Scientist: The target is a DUF4304 domain-containing protein from Sphingomonas sp. LM7: MESKFKQVLAATSTTLKAAGFTKRGTSFRRKYDDNIAIIDFQKSTDNSAQALKFTINLGVISSKLLSRWDPEKLPSKQTVWEAPLRERIGTLAYGEDRWWTVTSNEPVSAIENEVTNLIETCAVPFLDQHQSDNALIAMWKRGNSPGLTEGQRVRNLSLLEGAN

The starting binder is a nanobody, numbered sequentially along its chain: QVQLQESGGGLVQAGGSLRLSCAASGTTFRIDEMGWYRQAPGKEREFVAAISWDRFTFYADSVKGRFTISRDNAKNTVYLQMNSLKPEDTAVYYCAVEIPRQNSIRYEDYWGQGTQVTVSS

Predicted structure:
């Protein structure tokens, strides 16, 4: 099952490398200016010997915003869990959370095809659109805040605009 | 469910001080961020200050140097010490807390009812 999960990672790698991402463990990262886009493959804590479940998280790290939180933290060491833009790929594509189950008894090709398509048509375009600080500010001013609470949106907007 | 109890608001003359408190109850999850927001009549809610679990602090520029946020993690309580108050600080002050969902990159926020702070000239 772990080898089938690695096949899913490998299947997406060509598209992601062409889009400027570098693989780091189960995550893919791309720098634009000082900001970092992240595509993160998250394994479930509910896995068994017969089944591995995973989902995909998207994120953008703003270096300016991070410096307002803690100037000693390096953007390159942050994960999607600290990102001020955070979204599940299923919510983006389908409007609801999406998990894939890899089993020893089934080929992984259908999962590879779905995941590769979602990354190419949904994940990468979403990150392209929102990777800049100006795009984040504009989105938060409209009241659109994927993965954030209202408090997080108001705070992040205040801190990021204040850094300009 | 999560409940927030705010206290410490009131009327004070310009140059004076107030201390706000907000205690969170009804959760066993770690509260990641606790913060204060304010809203004056006819204005949008604005950020005042926030503090992380690890006690990193964040302040709006308009209050930096005058306000100090702190938290007691054992009591799930956040405090806002407000010094050198100005008439422009007059607003309803809201406490908010951020709690992560299990196995998710999403958070839930919870808001207090608000406490009035009035600074007279």
């Amino acid at each position: 099952m772990e080898s089938k999960f690695k096949q899913v990672l490998a299947a997406t790698s060509t598209t992601l490398k062409a889009a400027g991402f570098t693989k780091r463990g189960t995550s893919f990262r791309r720098k634009y200016d000082d900001n970092i886009a992240i595509i993160d493959f998250q394994k479930s804590t509910d896995n068994s010997a017969q089944a591995l479940k995973f989902t995909i998280n998207l994120g953008v790290i703003s270096s300016k915003l991070l410096s307002r939180w803690d100037p000693e933290k390096l953007p390159s060491k942050q994960t999607v869990w600290e990102a001020p833009l955070r979204e599940r790929i299923g919510t983006l594509a389908y409007g609801e959370d999406r998990w894939w189950t890899v089993t020893s008894n089934e080929p992984v090709s259908a999962i590879e095809n779905e995941v590769t398509n979602l990354i190419e048509t949904c994940a990468v375009p979403f990150l392209d659109q929102h990777q800049s600080d100006n795009a984040l500010i504009a989105m938060w001013k409209r009241g659109n805040s994927p993965g954030l609470t209202e408090g997080q949106r108001v705070r992040n907007l205040s801190l990021l605009e204040g850094a300009n | 469910q999560v409940q927030l109890q705010e206290s410490g608001g009131g009327l004070v003359q310009a140059g004076g001080s107030l201390r706000l408190s907000c205690a969170a109850s009804g959760t066993t999850f770690r509260i990641d961020e606790m913060g204060w927001y304010r809203q004056a009549p006819g204005k949008e809610r604005e950020f005042v200050a926030a503090i992380s679990w690890d006690r990193f602090t964040f302040y709006a520029d308009s209050v930096k140097g005058r306000f100090t946020i702190s938290r007691d993690n054992a009591k799930n309580t956040v405090y806002l010490q407000m010094n050198s108050l100005k008439p422009e600080d007059t607003a309803v002050y809201y406490c908010a807390v951020e709690i992560p969902r299990q196995n998710s990159i999403r958070y839930e926020d919870y808001w207090g009812q608000g406490t009035q702070v009035t600074v007279s000239s």

Colleague: Every structure and binding verdict here is a prediction from modelling, not a measurement.

Scientist: Does p.Ile105Val, in the binder's CDR3, weaken predicted binding?

Colleague: Yes, greatly. Ile105 lies against the target's Asn57, Trp81, Arg86, Glu87 and Arg88. Valine keeps the backbone hydrogen bond to Arg86 but no longer reaches Arg88. Being one carbon smaller, it may underfill the site, though that hardly explains so large a drop. The starting design remains the reference.

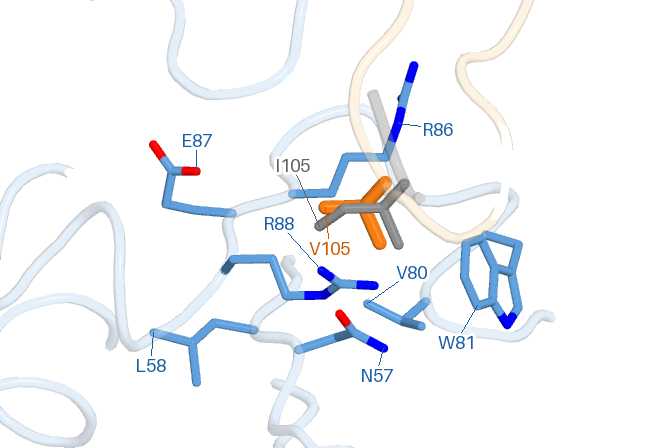
p.Ile105Val near the target's Trp81 and Arg86 to Arg88, with the old side chain gray, the new one orange and target residues blue. Dashes in these pictures mark polar contacts in a single prediction; the text follows the consensus of the predictions, so the two can differ.

Scientist: Tell me whether p.Phe58Ile + p.Tyr107His leaves binding better or worse than the reference.

Colleague: Neither; predicted binding is about equal. In CDR2, Ile58 keeps phenylalanine's contacts with the target's Trp69 and Leu159 and adds Arg68, so another sizeable hydrophobe seems acceptable. In CDR3, His107 trades tyrosine's contacts with the target's Arg86 and Gln152 for a hydrogen bond to Gln152. The reference stays.

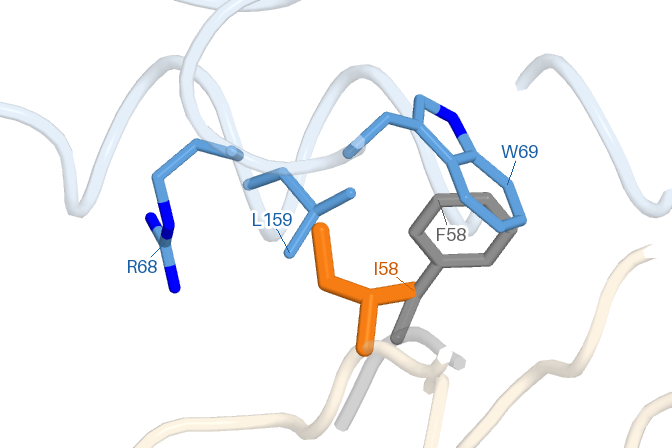
p.Phe58Ile beside the target's Arg68, Trp69 and Leu159.

Scientist: Rate p.Ser104Arg + p.Asp109Glu, both in CDR3, as positive, negative or null for affinity.

Colleague: Positive, by the prediction. Arg104 rests against the target's Trp81, which serine only grazed. The longer Glu109 gains a hydrogen bond to the target's Thr149, keeping one to the Gly151 backbone but losing that to Glu150. Either substitution could outweigh the few CDR3 contacts lost nearby. This candidate becomes the reference.

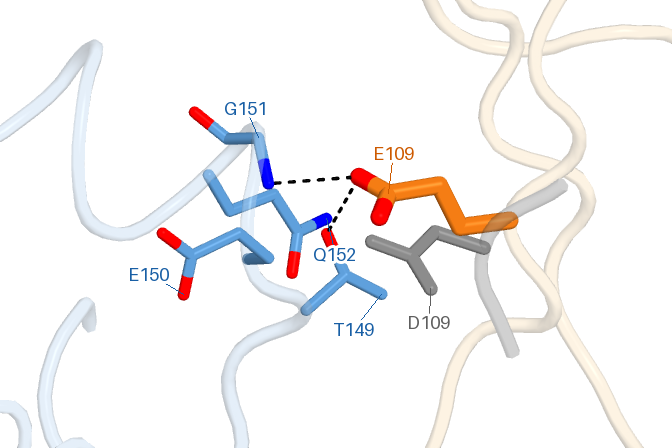
p.Asp109Glu beside target residues Thr149 to Gln152.

Scientist: Does p.Phe58His + p.Glu109Gln render the binder less effective?

Colleague: Yes, it is predicted to be far less effective. His58 hydrogen-bonds to the backbone of the target's Arg68 and Trp69 but loses Leu159. Gln109 keeps glutamate's contacts without its charge. A polar ring may suit the hydrophobic patch poorly, or the start of the target's helix at Glu150 may favor a negative neighbor. The pair cannot separate these explanations, and neither substitution is kept.

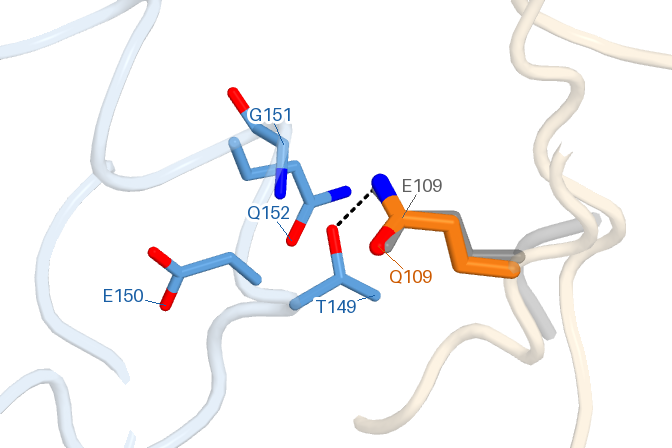
p.Glu109Gln beside target residues Thr149 to Gln152.

Scientist: Does p.Ile105Phe + p.Arg106Tyr weaken binding?

Colleague: No, it is predicted to strengthen it. Phe105 keeps the reference's contacts and extends to the target's Val80, Glu87 and Arg88. Tyr106 replaces a salt bridge to the target's Glu87 with a hydrogen bond, bonds to the Arg88 backbone, and lies against Arg88 and Gly147. The binder's Gln102 also gains a hydrogen bond to Arg88, while Arg104 loosens from Trp81. The rings plausibly cover this strand better, though they share the credit. This is the new reference.

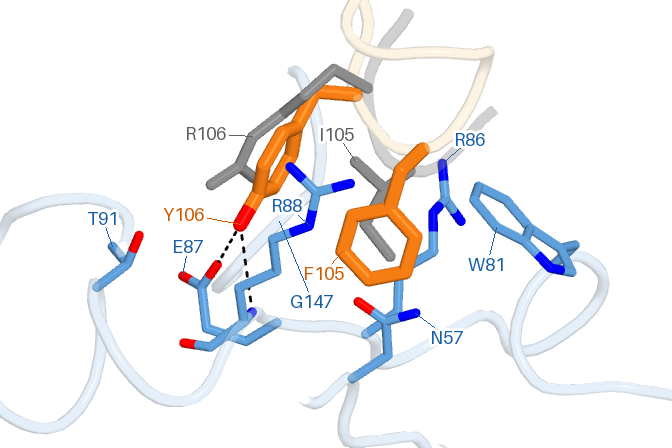
p.Ile105Phe + p.Arg106Tyr with the target's Trp81, Arg86 to Arg88 and Gly147.

Scientist: Is binding better or worse with p.Asn103Arg?

Colleague: Neither, in the model. Asparagine at this CDR3 position only brushes the target's Gln42 and Trp81, and arginine only brushes Thr45 and Trp81. The new charge finds no partner, and the reference stands.

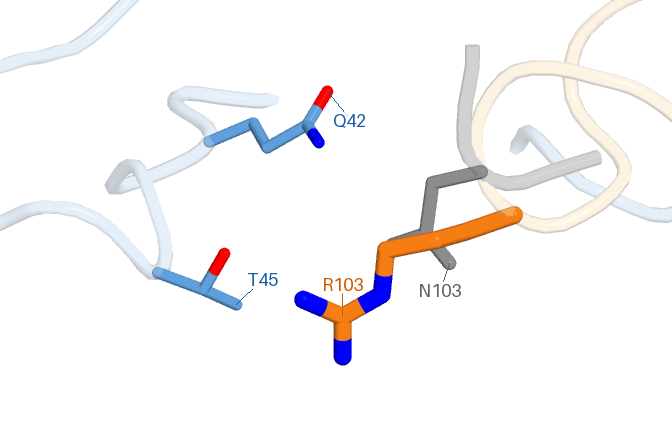
p.Asn103Arg near the target's Gln42 and Thr45.

Scientist: How would you rate p.Phe58Ala + p.Arg101Ile for affinity?

Colleague: Negative, most likely, in the prediction. CDR3 position 101 has no consistent target contact either way. Ala58 gives up the target's Trp69 and Leu159, and the binder settles differently, bringing it against Gly151 and Val154. The binder's Tyr37 loses its hold on Gly151, and its Glu33 moves from lying against Arg155 toward Thr149. The ring at 58 may help seat the whole nanobody. Both substitutions are dropped.

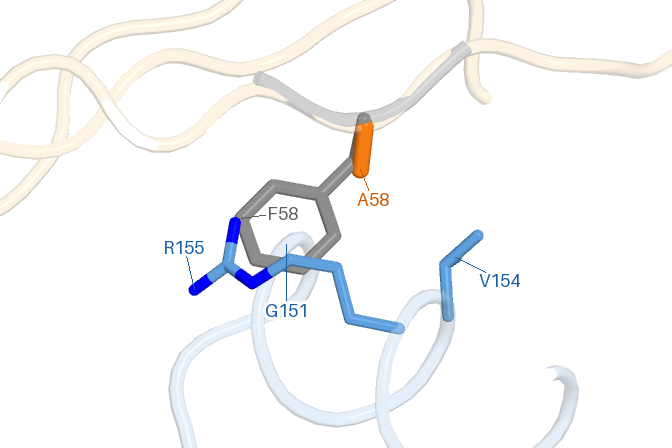
p.Phe58Ala near the target's Gly151, Val154 and Arg155, with the old binder laid onto the new pose.

Scientist: Does p.Arg104Gly make the binder less effective?

Colleague: No, it is modelled as equally effective. Arginine and glycine both merely skim the target's Trp81, so this side chain seems dispensable here. The reference keeps Arg104.

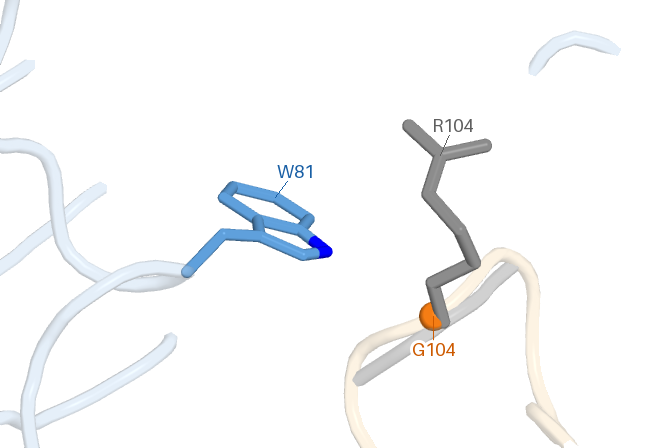
p.Arg104Gly near the target's Trp81.

Scientist: Does p.Phe56His + p.Arg104Gln weaken binding?

Colleague: No, predicted binding looks unaffected. In CDR2, Phe56 leans on the target's Trp69, whereas histidine just grazes Asp70. Gln104 is as marginal to Trp81 as arginine. The ring contact at 56 appears expendable, and the reference is unchanged.

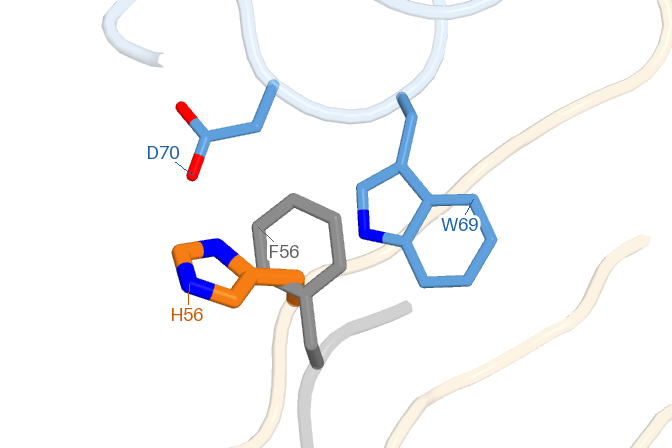
p.Phe56His beside the target's Trp69 and Asp70.

Scientist: Tell me whether p.Phe58Ser + p.Tyr107Asp comes out better or worse.

Colleague: Worse, as predicted affinity goes. Ser58 still meets the target's Trp69 and Leu159, but with little nonpolar surface. Asp107 hydrogen-bonds to the target's Gln152, which tyrosine only brushed. Contacts around Trp69 rearrange, and the binder loses its Asp61 salt bridge to Arg68 and its Gln102 bond to Arg88. Shrinking position 58 is a plausible cause, but the new charge may contribute. Neither is kept.

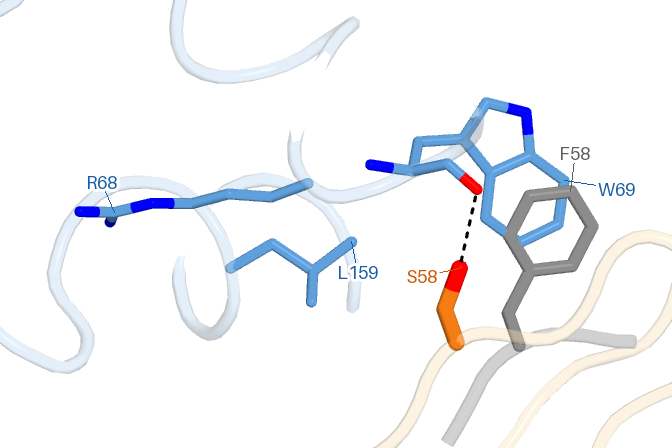
p.Phe58Ser beside the target's Arg68, Trp69 and Leu159.

Scientist: Rate p.Gln102Asp, in CDR3, for affinity.

Colleague: Positive, the model suggests. Glutamine's hydrogen bond to the target's Arg88 becomes a salt bridge. The target's Asp97 is close enough to repel the new carboxylate, but the attraction apparently prevails. This lone substitution earns the credit and joins the reference.

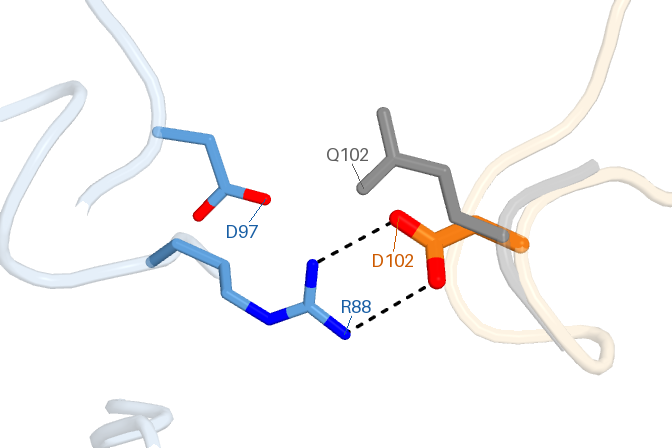
p.Gln102Asp with the target's Arg88 and Asp97.

Scientist: Does p.Ala50Val + p.Tyr107Leu render the binder less effective?

Colleague: Yes, predicted binding falls. In CDR2, Ala50 hardly meets the target's Arg155, while valine presses against Trp69. Leu107 settles on the target's Thr149, which tyrosine only skimmed. Despite some gains, the binder loses the Asp61 salt bridge to Arg68, the Phe47 contact with Ser158 and the Glu33 packing against Arg155. Valine's bulk may nudge these apart, though leucine cannot be excluded. The reference stays.

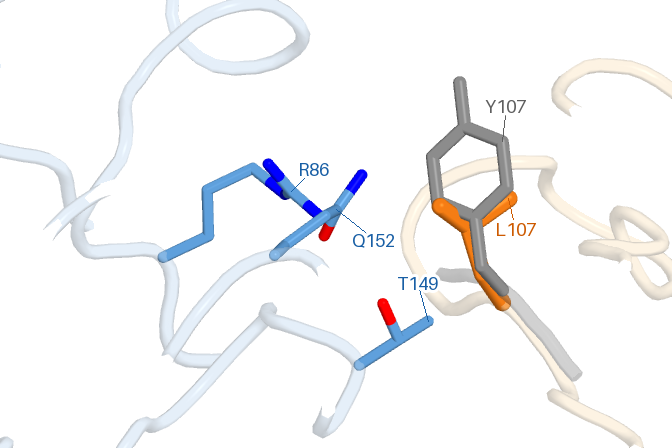
p.Tyr107Leu near the target's Arg86, Thr149 and Gln152.

Scientist: Does p.Asn103Gly + p.Arg104Gly weaken binding?

Colleague: No, computed binding is about the same. Both positions only graze the target's Trp81, before and after, so this stretch probably serves as a connector within the loop. Neither glycine is carried forward.

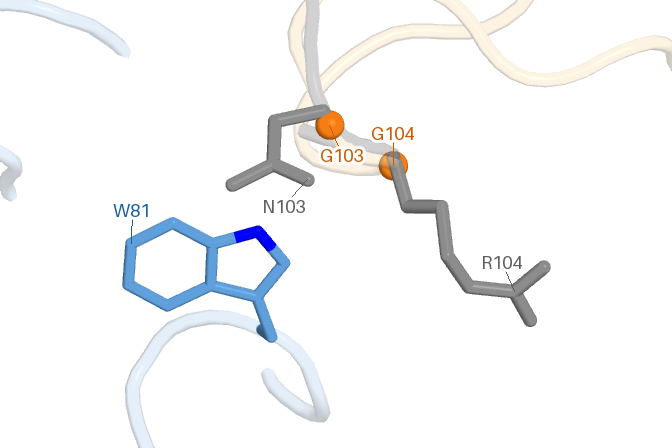
p.Asn103Gly + p.Arg104Gly near the target's Trp81.

Scientist: Is p.Tyr107His alone better or worse than the reference?

Colleague: Neither; the predictions are about equal. Histidine swaps faint contacts with the target's Arg86, Thr149 and Gln152 for a hydrogen bond to Gln152. That bond may only repay the cost of displacing water. Tyr107 stays.

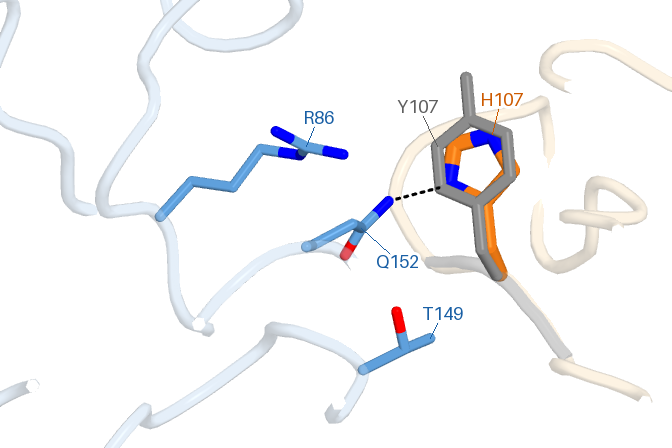
p.Tyr107His near the target's Arg86, Thr149 and Gln152.

Scientist: Rate p.Phe58Ala + p.Asn103Gly as positive, negative or null.

Colleague: Negative, according to the model. Ala58 again leaves the target's Trp69 for Gly151 and Val154, and the binder repositions, with the same changes at its Glu33 and Tyr37. Gly103 remains peripheral and was tolerated earlier, so the missing ring is the likely cause. The reference holds.

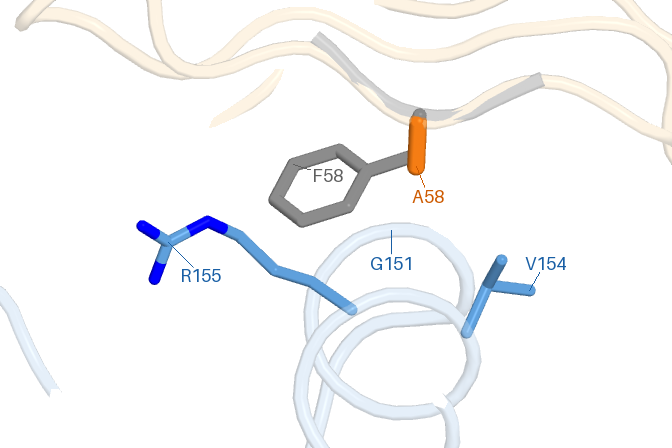
p.Phe58Ala near the target's Gly151, Val154 and Arg155, with the old binder overlaid on the new pose.

Scientist: Does p.Phe58Trp + p.Arg104Gln make the binder less effective?

Colleague: No, it is expected to be equally effective. Trp58 keeps the target's Trp69, adds Arg68 and Leu159, and hydrogen-bonds to the Arg68 backbone. Gln104, like arginine, makes only glancing contact. The extra contacts bring no evident gain, perhaps because phenylalanine already supplies enough bulk. The reference stays.

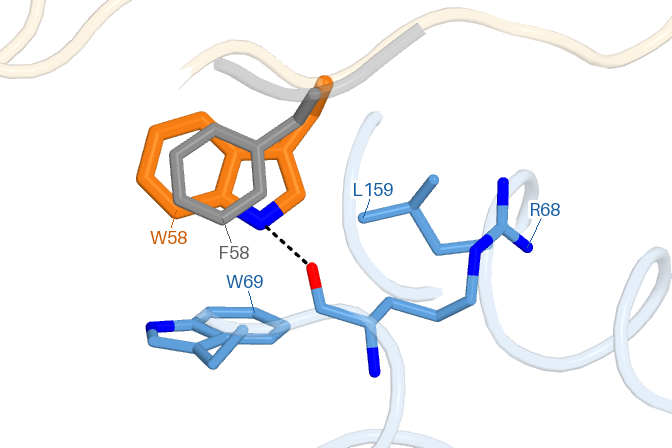
p.Phe58Trp beside the target's Arg68, Trp69 and Leu159.

Scientist: Which design comes out best overall?

Colleague: The one carrying p.Gln102Asp + p.Ser104Arg + p.Ile105Phe + p.Arg106Tyr + p.Asp109Glu. It is predicted to bind far better than the starting design, with a confidently modelled interface.

Its sequence is: QVQLQESGGGLVQAGGSLRLSCAASGTTFRIDEMGWYRQAPGKEREFVAAISWDRFTFYADSVKGRFTISRDNAKNTVYLQMNSLKPEDTAVYYCAVEIPRDNRFYYEEYWGQGTQVTVSS

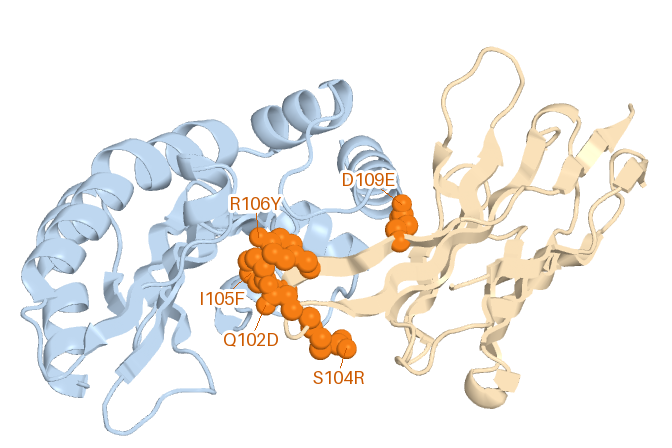
The final complex, with the target pale blue, the binder pale orange and side chains that differ from the start as orange spheres.

Scientist: What does this target want from a binder?

Colleague: The predictions favor a CDR3 that covers the target's strand from Arg86 to Arg88. That means a large hydrophobe at binder position 105, aspartate at 102 to pair with Arg88, and tyrosine at 106, though the tyrosine appears only together with Phe105. They also favor glutamate at 109, beside the target's Thr149 to Gly151, although its contribution is never isolated.

Against the target's Trp69, binder position 58 does best with a bulky hydrophobe: phenylalanine, isoleucine or tryptophan. The binder's Glu33, Tyr37, Phe47, Glu98 and Trp111 hold the target from Thr149 to Leu159, and Asp61 pairs with Arg68. None of these is varied, so their importance is inferred from contacts.

Binder positions 103 and 104 look permissive, and 56 and 107 accept histidine. The predictions argue against valine at 105 and small or polar residues at 58. Valine at 50, aspartate or leucine at 107 and glutamine at 109 also deserve caution, though each appears only alongside another substitution.